Q: What chemical problem does this site on ARR22, a two-component response regulator from Phaseoleae, pose?

A: It mixes nonpolar side chains with acidic ones across helices and proline-containing loops. A binder has to cover the greasy parts while leaving the charges paired or in water.

Q: The target sequence is: MEGQSSNKRKAIAEPEWDYEFSALVVEEDADVRMAHKEILTLVGARTCDTVGNGQEAVNLHLNGKTFDLILMDFDMPGGDGFVTTNKLRSMGVHSLILSVSGPCSQDTVQRFLKEIPIDGHYIKPLTVQMLQEALQKLNLKP

The starting minibinder, 68 residues in three helices, is: SIEEQIKELQERLAQPSSEEVNVYVFKASNPDLSDEEKKMGLDALKEYEKEIKGLIAEIKALREKLNQ

Predicted structure:
Amino acid sequence: MEGQSSNKRKAIAEPEWDYEFSALVVEEDADVRMAHKEILTLVGARTCDTVGNGQEAVNLHLNGKTFDLILMDFDMPGGDGFVTTNKLRSMGVHSLILSVSGPCSQDTVQRFLKEIPIDGHYIKPLTVQMLQEALQKLNLKP
Amino acid sequence: SIEEQIKELQERLAQPSSEEVNVYVFKASNPDLSDEEKKMGLDALKEYEKEIKGLIAEIKALREKLNQ
């Protein structure tokens, strides 16, 4: 019981306990991809996979991987983030999908939210505070 | 210690001023502003992104030292 008791005692310290969620970053720029992974880790992702394009994201799901949260880059060429989001939804993927982009008008953001099956949109650079607020709103919490 | 240095960098990463960032996002994203004003907003966001990337690179390097 000592091992289990130790786990219970470490559960007493669990207020720093991260959210128990898995994440996927879909982002073509390697530096941005790593920055988003670090920020997701800071807000409590237990695992965070990264891929460089939408097809790789689809392939992970075809291979049986699942994620609680997907951070989807909308700056990828050819509308790859839009296409991938729709493809994943058509495959029955119910992950929370948060899209990100460089600066764009509020009308553009509203169009994304209306036309693409995402759960939220954020303007880069993404901050720890933005993700914390998103996770609280979407009930993906500690 | 390396762990303390990582924690300090993580604290810096977690402290971006959302008010200032939101002002630059507004400037960069507003089609009614002049090209000069939009560029000022874009340049400020680029500098902020550069700072974030620098912090991430430092954290990564320190973690590699911990793992050998």

How are edits judged?

A: Structures and outcomes alike come from computation, with nothing measured experimentally. Each trial is compared with the parent sequence, the best design so far.

Q: Binder Y48, in helix 3, rests against target P125. What does Y48N do?

A: It scores below the parent sequence. The variant cannot be placed reliably on the target, but a small polar amide is probably a poor substitute for an aromatic ring against proline.

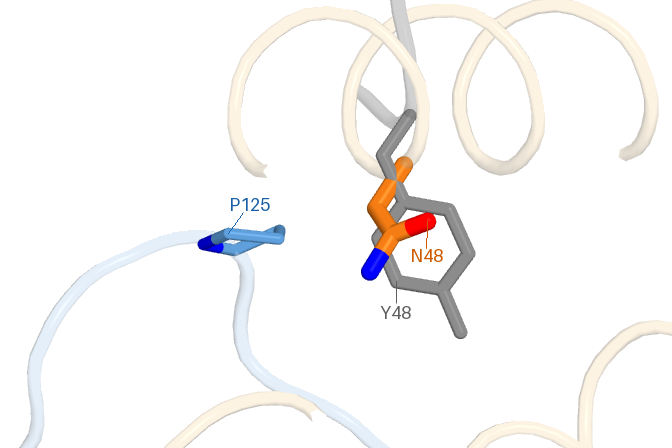
Y48N beside target P125, with the old side chain gray, the new one orange and target residues blue. Here and below, any dashes link polar atoms that lie close in one sampled model; only those that persist from model to model count as bonds in the text.

Q: In helix 2, binder S29 hydrogen-bonds to the backbone of target C104. How does S29T fare?

A: Computed binding goes up, and S29T is carried forward. Threonine lies against target P103 and C104, so nonpolar contact from its extra methyl seems to outweigh the lost hydrogen bond.

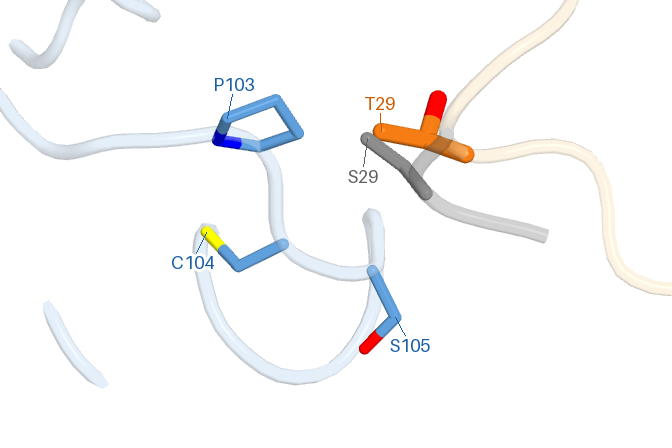
S29T with target P103, C104 and S105.

Q: Binder I56, in helix 3, meets target M34, A35 and E38. What about I56V?

A: The variant is expected to be a much stronger binder and becomes the parent sequence. Valine touches the same residues; having one carbon fewer may let the two helices settle together more comfortably.

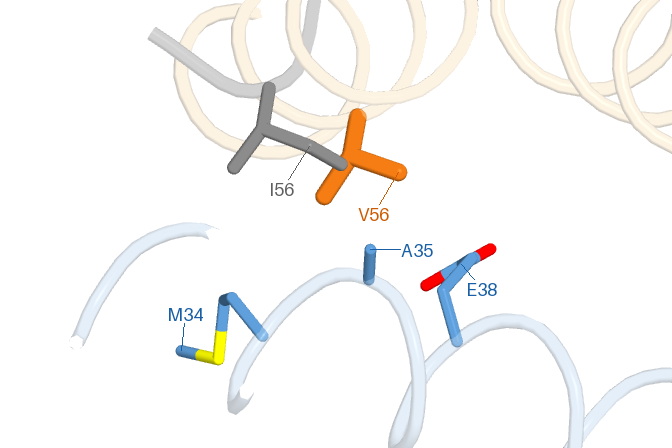
I56V with target M34, A35 and E38.

Q: Further along, binder R63 forms a salt bridge with target E38. And R63K?

A: Computed binding is essentially unchanged, so arginine stays. Lysine makes the same bridge, suggesting that either positive group serves.

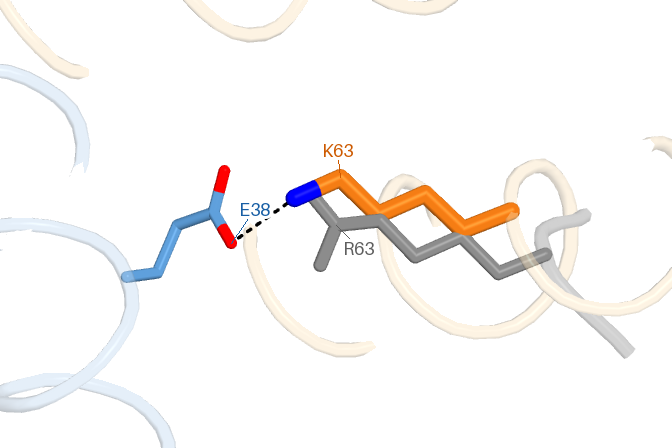
R63K with target E38.

Q: What does V56F do to the binder's contact with target M34, A35 and E38?

A: It is computed to be highly unfavorable. No dependable bound arrangement emerges, probably because the ring is too bulky for the space against the target helix.

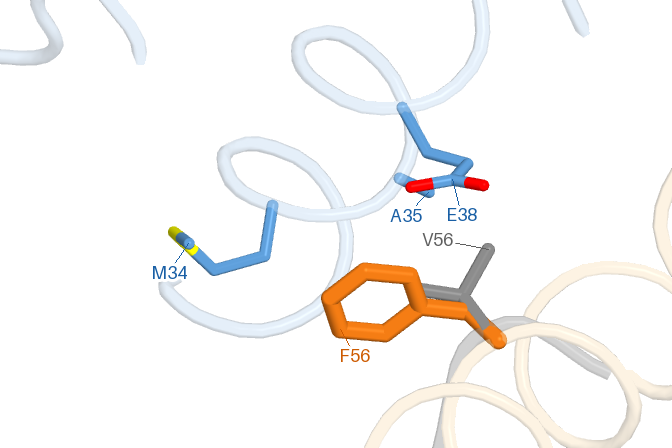
V56F with target M34, A35 and E38.

Q: Binder V21, in helix 2, touches target P125, T127 and M130. How does V21I compare?

A: It scores about level and is not kept. Isoleucine retains target P125 and M130 but loses T127, while binder K60 gains contact with target M34. These shifts may offset each other.

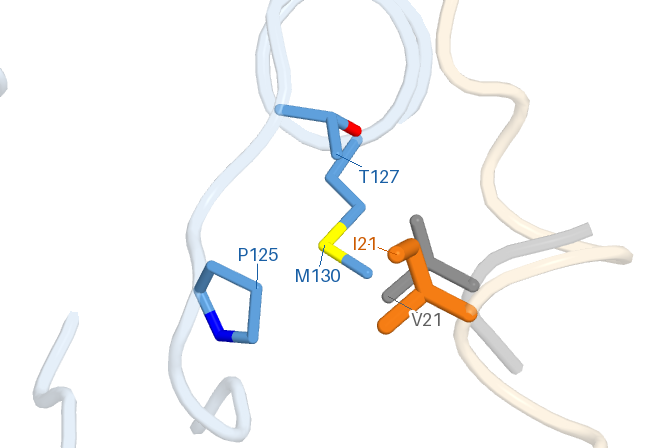
V21I with target P125, T127 and M130.

Q: Binder E49, in helix 3, only grazes target V32 and P125. What follows from E49T?

A: Computed binding goes down. The binder sits differently, with threonine hydrogen-bonding to target E38 and touching target T41 and L42. Those contacts belong to another arrangement and do not explain why the original is lost.

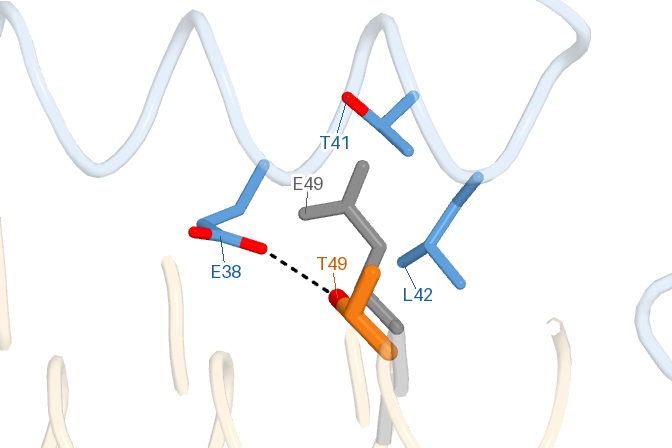
E49T with target E38, T41 and L42, the old binder superimposed on the new pose.

Q: Binder T29 lies against target P103 and C104. What happens with T29R?

A: A weaker binder is expected. Arginine hydrogen-bonds to the backbone of target C104, as serine does, and reaches target I123. Threonine outscores both, so a compact fit against this loop appears more useful than that bond.

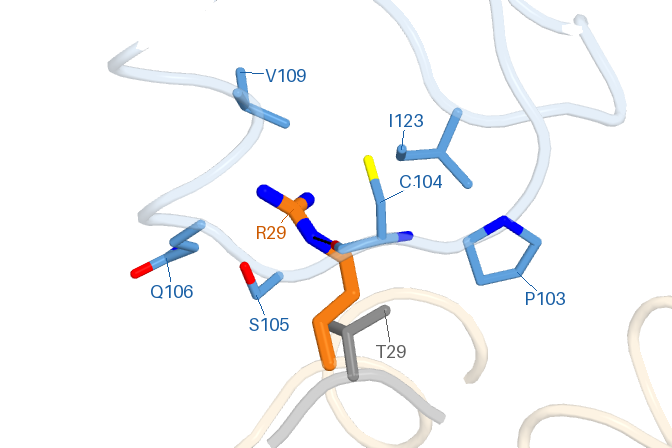
T29R with target P103, C104, I123 and nearby residues.

Q: In helix 1, binder L13 contacts target E38, I39 and L42. What is the effect of L13A?

A: It scores far below the parent sequence. The binder's placement becomes uncertain, and alanine is likely too short to cover this largely nonpolar patch.

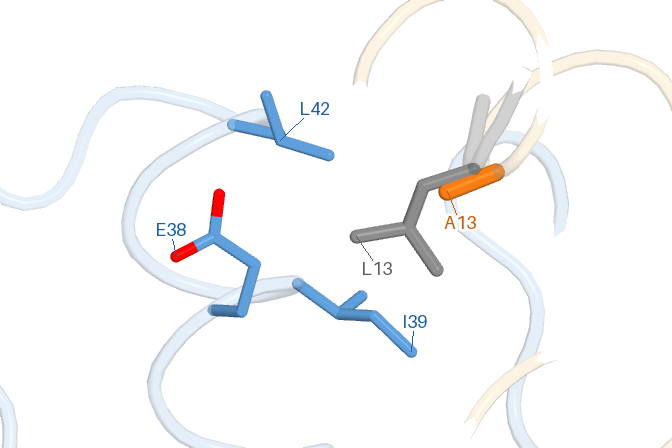
L13A with target E38, I39 and L42.

Q: Binder L45, in helix 3, leans on target P125. And L45A?

A: The edit is computed to be unfavorable. Alanine still touches the proline, but binder V21 loses target M130, suggesting that leucine's bulk supports the neighboring contacts too.

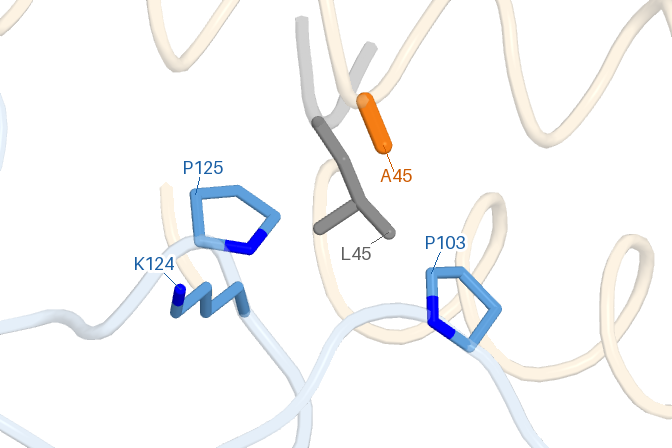
L45A with target P103, K124 and P125.

Q: Binder E11, in helix 1, has no consistent target contact. What does E11G do?

A: Computed binding holds steady, and glutamate stays. Glycine finds no regular partner either, and the model appears to tolerate it here despite its tendency to loosen helices.

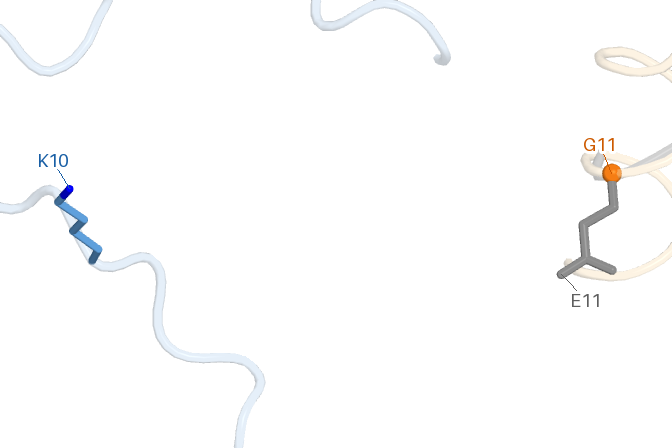
E11G with target K10.

Q: Binder S17, in a loop, brushes target Q129. How does S17R fare?

A: It scores below the parent sequence. Arginine forms a salt bridge with target E2 and touches target T127. However, binder S18 loses its backbone hydrogen bond and packing with target Q129, and binder V21 loses target P125. The new bridge apparently cannot repay those losses.

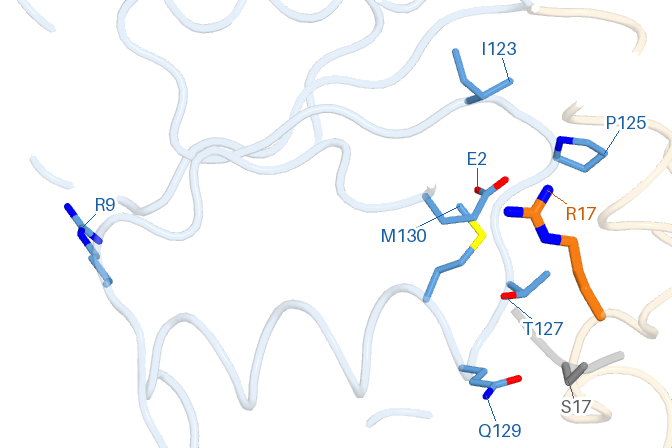
S17R with target E2, P125, T127, Q129 and others.

Q: Next to it, binder P16 makes marginal contact with target T127 and Q129. What about P16I?

A: Computed binding goes up sharply, and P16I joins the parent sequence. Isoleucine itself still only skims those residues. Elsewhere, binder A14 gains a backbone hydrogen bond to target Q129 and binder K60 meets target M34, while binder L13 loses target E38. The benefit may be indirect, with removal of proline's rigid ring letting the loop adjust.

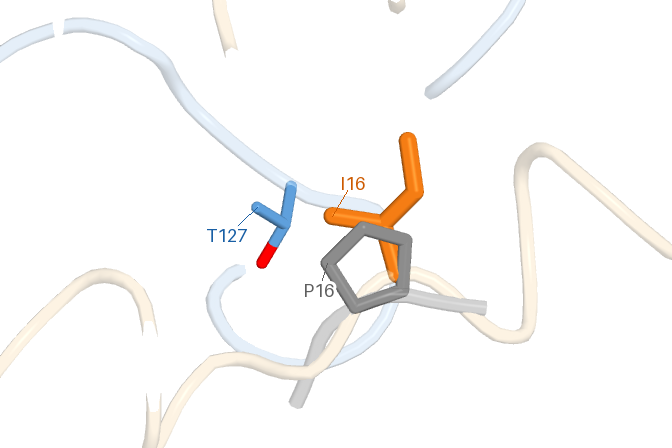
P16I with target T127.

Q: Returning to binder V56, against target M34, A35 and E38, what does V56L give?

A: The variant is expected to be a much weaker binder. It has no reliable docked position, although the equally large isoleucine does. Shape therefore seems to matter alongside size, with branching near the backbone fitting better.

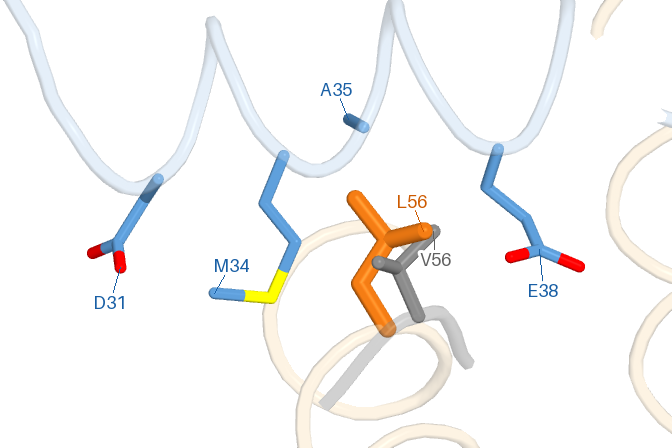
V56L with target D31, M34, A35 and E38, the variant superimposed on the earlier design's pose.

Q: Binder A28, in helix 2, lightly contacts target P103. And A28P?

A: Computed binding falls steeply. Proline makes no lasting target contact, binder L42 loses target P103, and binder K60 loses target M34. Lacking a backbone amide hydrogen, proline probably distorts the helix and shifts its neighbor.

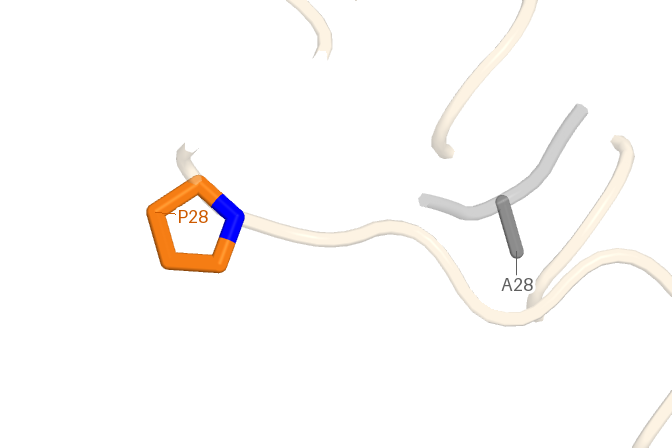
A28P, with the old binder superimposed on the new pose and no target residue near enough to draw.

Q: Binder V25, also in helix 2, sits against target I123. How does V25T compare?

A: It scores about the same, so valine remains. Threonine keeps that contact, presumably because its similar shape counts for more than its polarity.

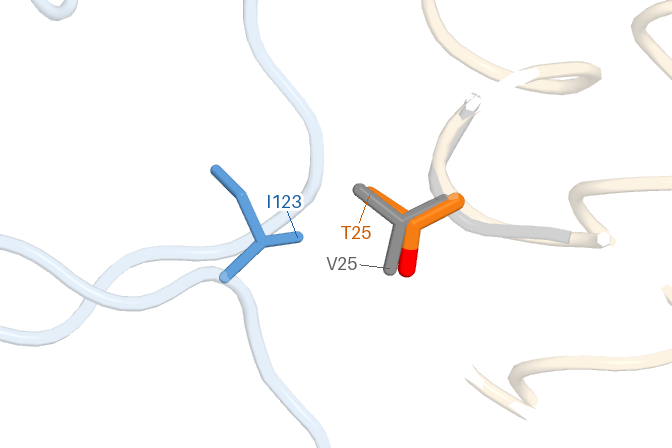
V25T with target I123.

Q: Which design is best overall?

A: P16I+S29T+I56V, which scores far above the start and has a confidently predicted interface. Its sequence is: SIEEQIKELQERLAQISSEEVNVYVFKATNPDLSDEEKKMGLDALKEYEKEIKGLVAEIKALREKLNQ

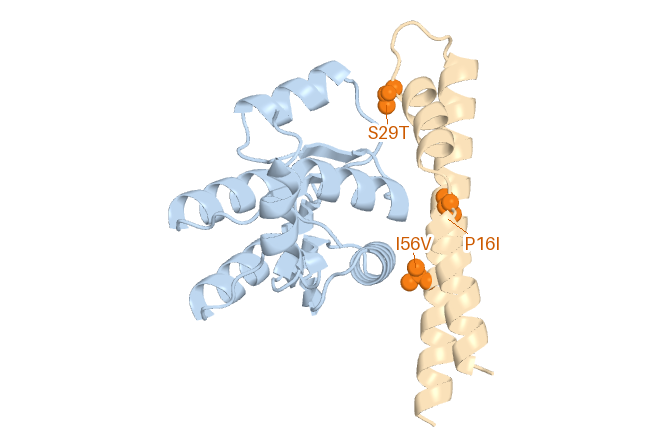
The whole final complex, with the target pale blue, the binder pale orange and the side chains changed by P16I+S29T+I56V as orange spheres.

Q: What does this target want from a binder?

A: The predictions favor closely fitted, mostly nonpolar contacts. On the binder, that means a small branched valine at 56 against target M34 and A35, leucine at 13 against target L42, and threonine at 29 against target P103 and C104. Around target P125, they favor the bulk of binder L45 and Y48.

Polar contacts complete the modelled interface. Either arginine or lysine at binder 63 pairs with target E38, and with isoleucine at binder 16, both A14 and S18 of the binder make backbone hydrogen bonds with target Q129. Binder positions 21 and 25 accept similar branched side chains.

The predictions argue against leucine or phenylalanine at binder 56, shrinking 13, 45 or 48, threonine at 49, proline at 28, and arginine at 17 or 29, even though it brings new contacts.